# A nanobody against a Lactococcus ArsC/Spx/MgsR protein

A helical tyrosine is the landmark of this site on an ArsC/Spx/MgsR family protein from Lactococcus petauri. Acidic side chains follow it along the helix, and isoleucines line the strands nearby. The binder is a 114-residue nanobody. All structures and effects on binding here come from prediction, with nothing measured at the bench.

Target: MIKVYIRIGCTSCYNTIDWFEKYKIKIKIIDINDITKRDLITALSYTTNGTRDLVKQRNRVTNKSRNKLKLLNEMNFNEGLCYLKSNTDILRSPIVLDKEKIVVGYNRDELRMFLSPEYKKCIIH

Starting nanobody: QVQLVESGGGLVQAEGSLRLSCLVSGDTSNYLALGWYRQAPGKQREFVARIWVDGVTKYADSVRGRFTISKDNSKKTLYLQMGSLQPEDTAVYYCRLLSTESYWGQGTQVTVSS

Numbering is sequential along each chain, without an antibody scheme. Initially, the nanobody's CDR2 gathers W52, D54 and V56 around target Y14. Binder R50, K58 and R96 pair with the acidic patch formed by target D18 and E21, and framework Y37 hydrogen-bonds to E21. Binder L32, V53 and L98 cover the strand isoleucines. Each mutant is built on the current lead, at first this starting design, and compared with it.

## L32W/V53Y/T100I

Within the binder, L32W/V53Y/T100I sharply decreases predicted affinity. Beforehand, L32 in CDR1 lies against target I8 and D31, V53 in CDR2 shares I8, and T100 in CDR3 grazes target K28, I29 and D34. The mutant cannot be placed reliably. Two larger rings near I8 may crowd the surface, but no single substitution can be blamed.

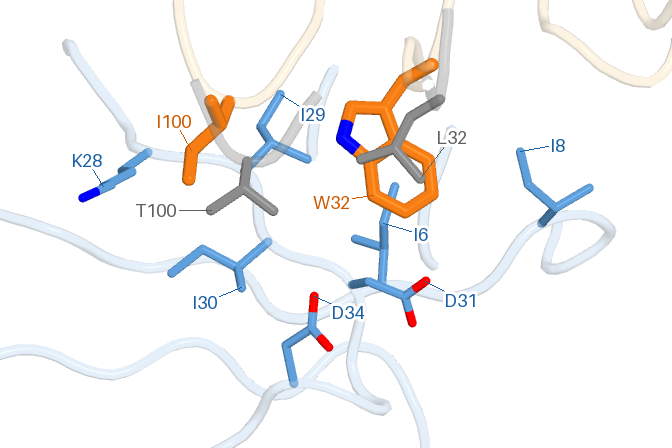
L32W and T100I near target I8, I29 and D31, with old side chains gray, new ones orange and target residues blue. Only one of the repeated predictions is pictured each time, with dashes for its possible hydrogen bonds; the text counts only contacts that most of the models share.

## W52V/V56F/K58N

Engineered into the current lead, W52V/V56F/K58N is predicted to loosen binding greatly. Binder W52 spans target I6, Y14 and I17, V56 leans on Y14, and K58 forms a salt bridge with D18. The substitutions shrink the first, enlarge the second and neutralize the third, and no dependable complex emerges to tell their effects apart.

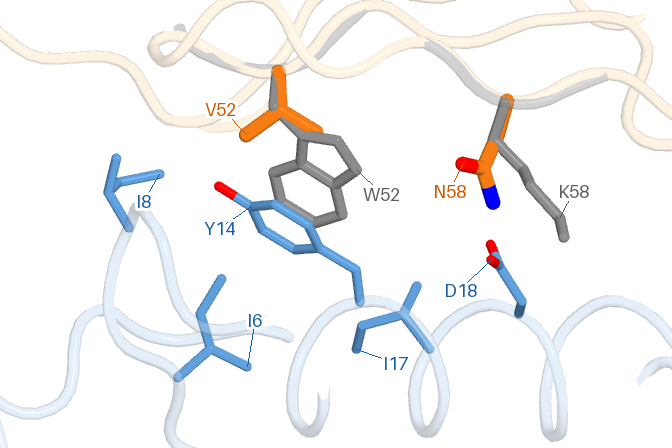
W52V and K58N laid onto the earlier pose, near target Y14, I17 and D18.

## W52F

Bearing W52F alone, the binder is expected to bind far less strongly, and its position becomes uncertain. Phenylalanine is still aromatic, so a ring as such is not enough. I infer that the broader indole is needed to cover the hydrophobic surface around target Y14 and I17.

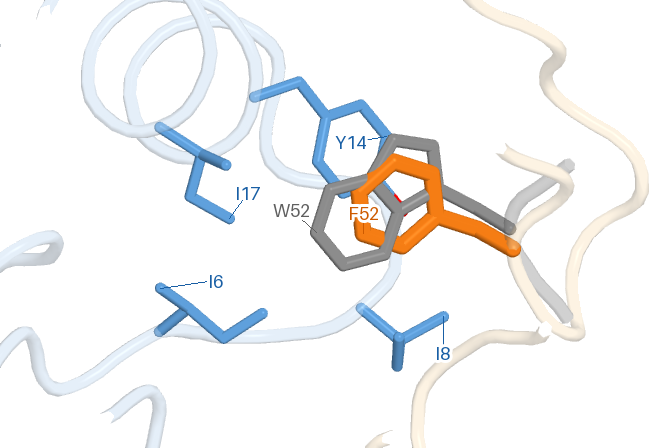
W52F beside target I6, I8, Y14 and I17.

## W52I/V56I/K58Y

The W52I/V56I/K58Y mutant should bind much less avidly than the current lead, with no trustworthy docking. Adding a carbon at binder position 56, beside target Y14, is conservative. Giving up both the indole and the lysine charge facing target D18 is more drastic, though their shares of the loss are unknown.

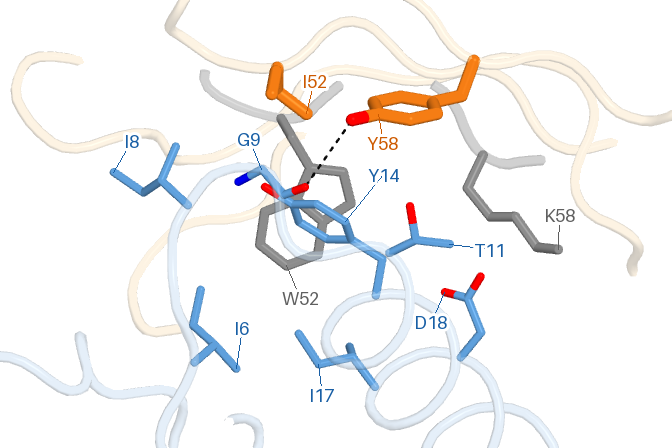
W52I and K58Y near target Y14, I17 and D18.

## W52V

The modeled complex suggests that W52V by itself loosens binding severely, leaving no well-defined arrangement. A short, branched valine presumably cannot reach across target I6, Y14 and I17 as tryptophan does. This substitution would suffice to account for W52V/V56F/K58N, so that mutant tells us little about positions 56 and 58.

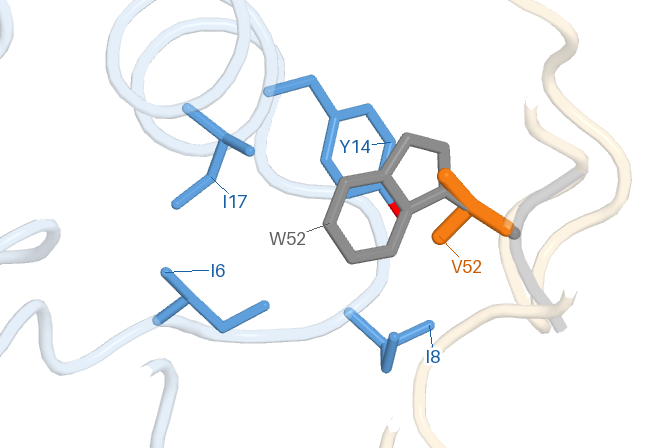
W52V laid onto the earlier pose, beside target I6, Y14 and I17.

## W52I/R96T/S99I

The W52I/R96T/S99I change greatly decreases the binder's computed affinity. Besides removing the indole, it replaces CDR3 R96, which bridges to target E21, with a short neutral residue, and enlarges S99, which only brushes target I29. The binder finds no convincing placement, and the value of the arginine cannot be separated from that of the tryptophan.

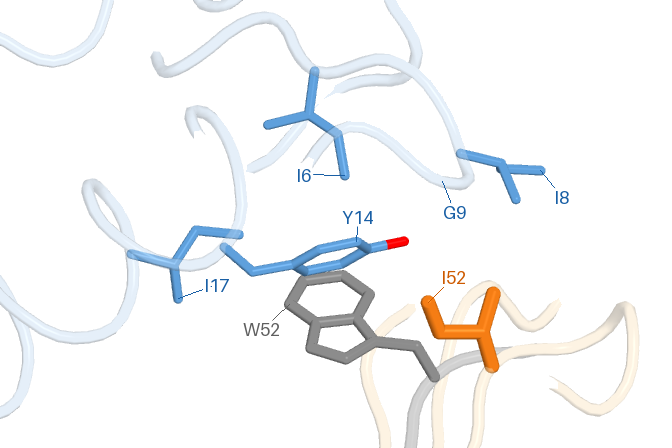
W52I near target I6, Y14 and I17.

## V53F

Introduced into the current lead, V53F loosens predicted binding drastically. Binder V53 rests against target I8, and with phenylalanine there the docking is unreliable. A hydrophobic neighbor does not guarantee room for a larger hydrophobe, and this spot probably has too little for a ring.

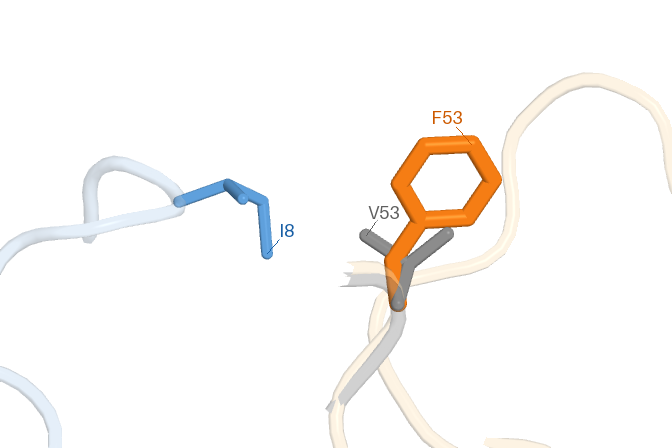
V53F laid onto the earlier pose, next to target I8.

## D54N

With D54N, the binder is modeled as binding far less strongly. In CDR2, D54 touches target I8 and Y14 and hydrogen-bonds to both Y14 and the G9 backbone. Asparagine keeps only the packing against Y14. The binder shifts: L32 and V53 leave target I8 and W52 leaves I6, while L32 picks up I6. Since the two side chains are nearly the same size, the carboxylate's charge and hydrogen bonding seem to be what hold the loop in register.

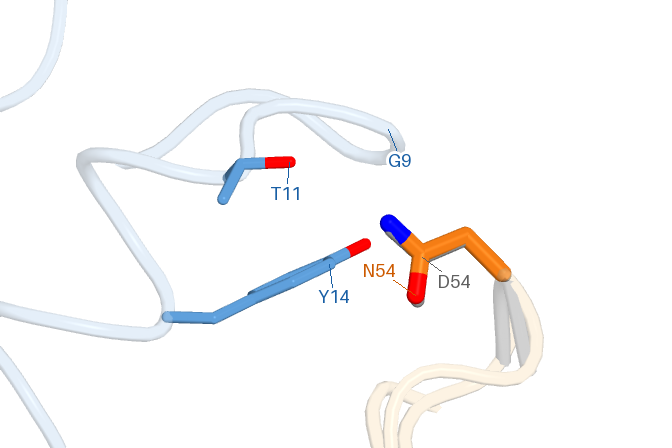
D54N near target G9, T11 and Y14, with the old binder laid onto the new pose.

## L98M

The L98M mutant should bind more avidly, and it becomes the current lead. Oddly, CDR3 L98 sits firmly against target I29, whereas methionine only skims it. The gains lie elsewhere: binder L32 reaches target I6, and binder E101 forms a salt bridge with target K28. An unbranched, flexible side chain may let the neighboring loops settle better.

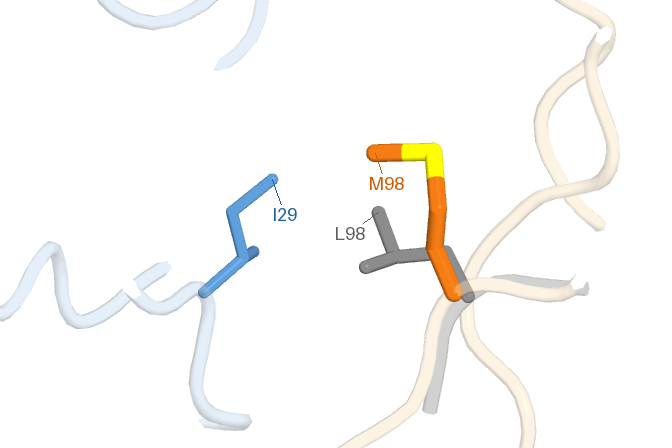
L98M beside target I29.

## L32E/R50K/T100Y

Modeling suggests that L32E/R50K/T100Y loosens binding substantially, with no credible complex. Binder L32, now among target I6, I8, I29 and I30, becomes an acid in nonpolar surroundings. R50 trades the guanidinium that bridges target D18 and E21 for an amine, and the lightly engaged T100 becomes bulky. Any of these could contribute.

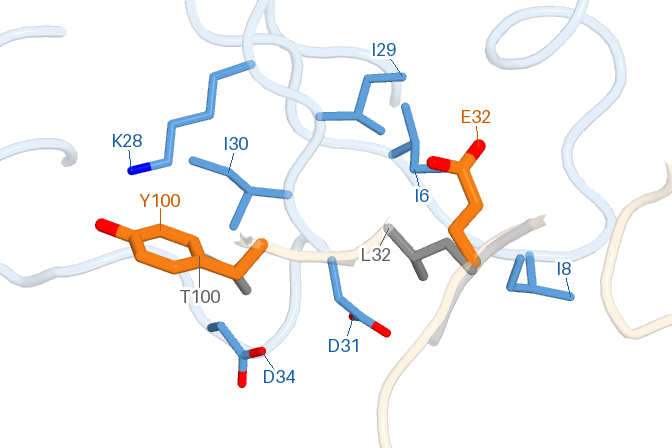
L32E and T100Y laid onto the earlier pose, near target I6, I8, K28 and I29.

## V56W

Within the binder, V56W decreases predicted affinity. Tryptophan contacts target Y14 just as valine does, so the extra bulk finds no new partner. Meanwhile binder L32 loses target I6 and I30, which hints that the large ring nudges the nanobody away from the strands.

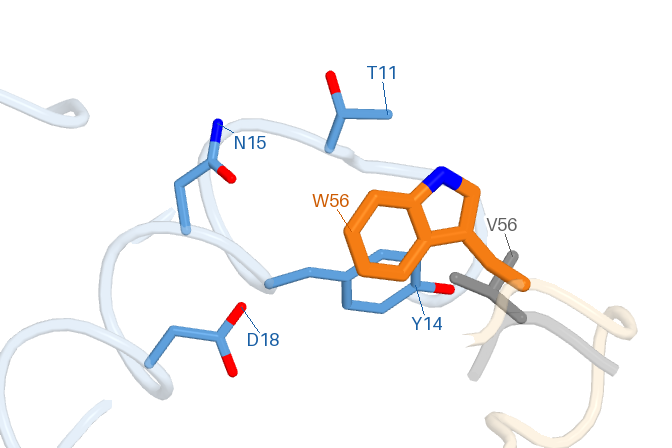
V56W near target T11, Y14, N15 and D18.

## W52I

Engineered alone into the current lead, W52I is expected to loosen binding markedly, and the docking becomes indeterminate. Like phenylalanine and valine, isoleucine is hydrophobic but smaller than tryptophan. All three results fit a need for the full indole against target Y14 and I17.

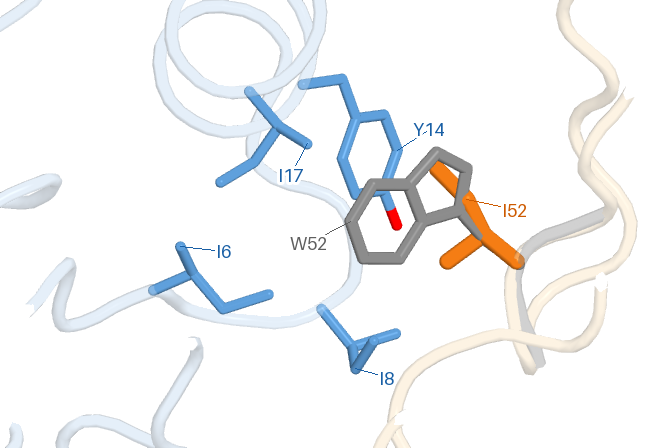
W52I laid onto the earlier pose, beside target I6, Y14 and I17.

## L32K

Bearing L32K, the binder is predicted to bind more strongly, and this mutant takes over as the current lead. Lysine keeps leucine's contacts with target I6, I8 and I29 and exchanges I30 for D31. Its methylene chain can plausibly stand in for leucine, and the nearby acid may suit its charge, although no salt bridge appears.

Elsewhere, the backbone of binder R45 gains a hydrogen bond to target K24, and binder T100 settles against K28. Binder W52 loses target I6, and Y37 no longer presses against E21.

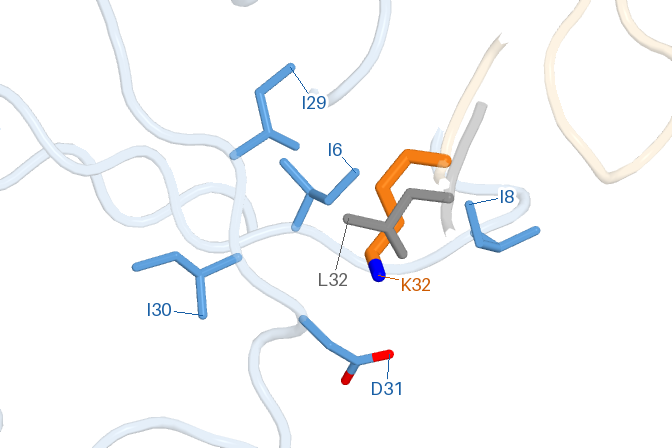
L32K among target I6, I8, I29, I30 and D31.

## D54V

The D54V mutant should bind far less avidly than the current lead, and it has no reliable placement. Valine's side chain cannot hydrogen-bond to target Y14 or the G9 backbone. Together with D54N, this argues that the position needs the carboxylate itself.

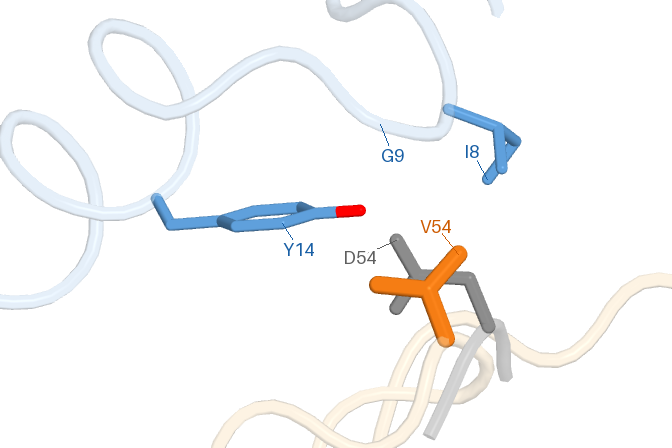
D54V near target I8, G9 and Y14.

## N30G

The modeled complex suggests that N30G leaves binding essentially unchanged, and it is not carried forward. Neither asparagine nor glycine at this CDR1 position touches the target consistently. The salt bridge from binder K58 to target D18 disappears without evident cost, so that pairing may be dispensable.

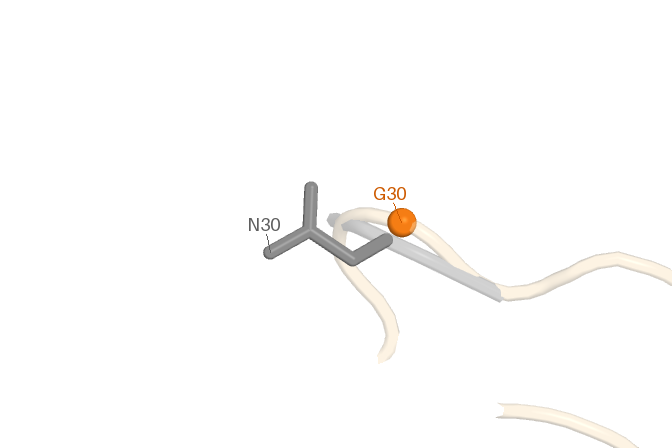
N30G, with no target residue close enough to be drawn.

## K32F/V53A/S102D

The K32F/V53A/S102D change increases computed affinity and gives the new current lead. Binder F32 retains target I6, I8, I29 and D31 and adds I30, a natural setting for a flat hydrophobic ring. A53 still reaches target I8, while CDR3 position 102 stays clear of the target as either serine or aspartate. Binder T100 gains a hydrogen bond to the target I29 backbone, and E101 loses its bridge to K28. The smaller alanine may make room for the ring, but the credit belongs to the three substitutions together.

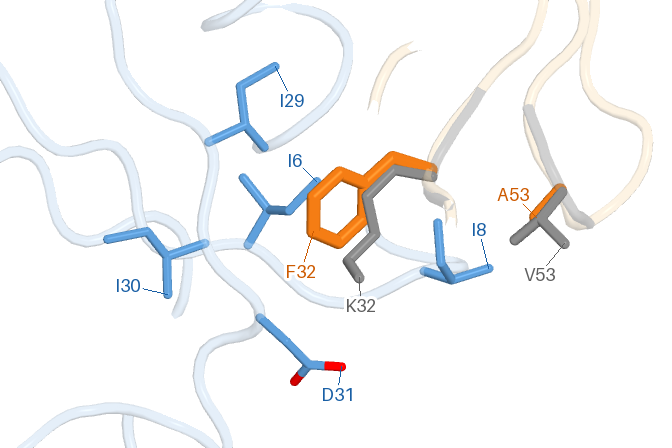
K32F and V53A near target I6, I8, I29, I30 and D31.

## R50A

Placed in the current lead, R50A is predicted to loosen binding greatly. Arginine in CDR2 forms salt bridges with target D18 and E21, whereas alanine makes no lasting contact. The binder moves, and T100 loses both its contact with target K28 and its hydrogen bond to I29. The arginine therefore appears to orient the whole nanobody as well as to offset the helix's charge.

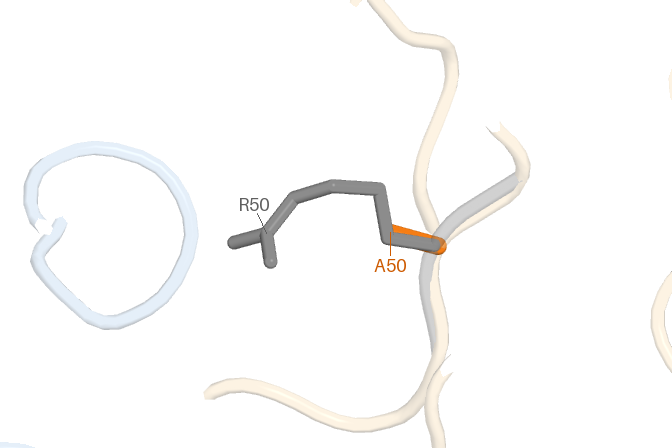
R50A with the old binder laid onto the new pose and no target residue near enough to be drawn.

## F32W

Carrying F32W, the binder is expected to bind less strongly. Tryptophan touches the same target residues as phenylalanine, but binder A53 loses target I8, and T100 loses its hold on K28 and the I29 backbone. The larger ring seems to prop its neighbors off the surface.

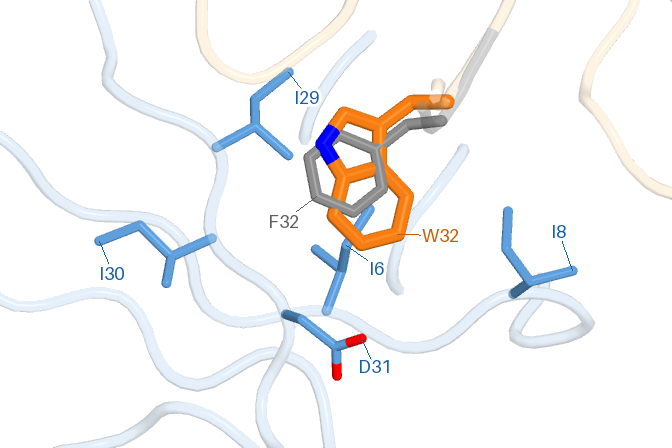
F32W among target I6, I8, I29, I30 and D31.

## R50Y/W52F/R96N

The R50Y/W52F/R96N mutant should bind much less avidly than the current lead, and no believable complex forms. It removes the arginines facing target D18 and E21 and shrinks the ring against Y14 and I17. W52F alone was enough for a large predicted loss earlier, so the other substitutions cannot be judged separately.

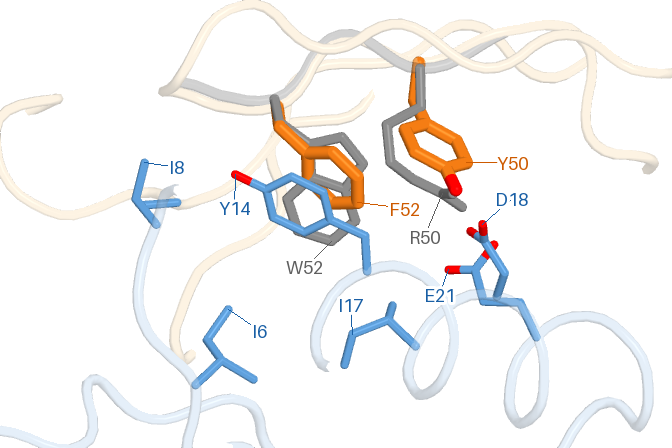
W52F and R50Y laid onto the earlier pose, near target Y14, I17, D18 and E21.

## The resulting design

The best design overall carries L32F/V53A/L98M/S102D relative to the start. It is predicted to bind far better than the starting nanobody, with a confidently modeled interface.

Final nanobody: QVQLVESGGGLVQAEGSLRLSCLVSGDTSNYFALGWYRQAPGKQREFVARIWADGVTKYADSVRGRFTISKDNSKKTLYLQMGSLQPEDTAVYYCRLMSTEDYWGQGTQVTVSS

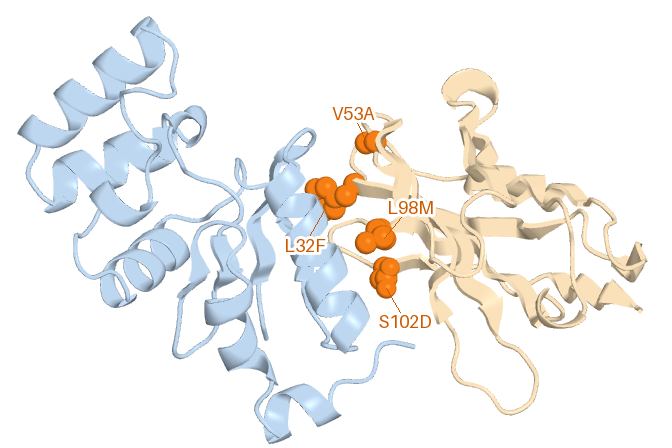
The whole final complex, with the target pale blue, the binder pale orange and side chains that differ from the start as orange spheres.

## What this target wants from a binder

The predictions favor keeping three anchors on the binder: tryptophan at 52 against target Y14 and I17, aspartate at 54 hydrogen-bonding to Y14 and the G9 backbone, and arginine at 50 bridging D18 and E21. Smaller hydrophobes at 52, asparagine or valine at 54, and alanine at 50 each bring a large predicted loss. Binder Y37 and R96 also engage target E21, though neither is tested alone.

Over the target's strand isoleucines, the predictions favor moderate bulk. At binder position 32, lysine improves on leucine, and phenylalanine does best in the company of A53 and D102. Methionine is preferred to leucine at 98, and T100 meets target K28 and the I29 backbone in the best design. The side chains to avoid here are the oversized ones: tryptophan at 32 or 56 and phenylalanine at 53 all weaken predicted binding, probably by displacing contacts that already fit.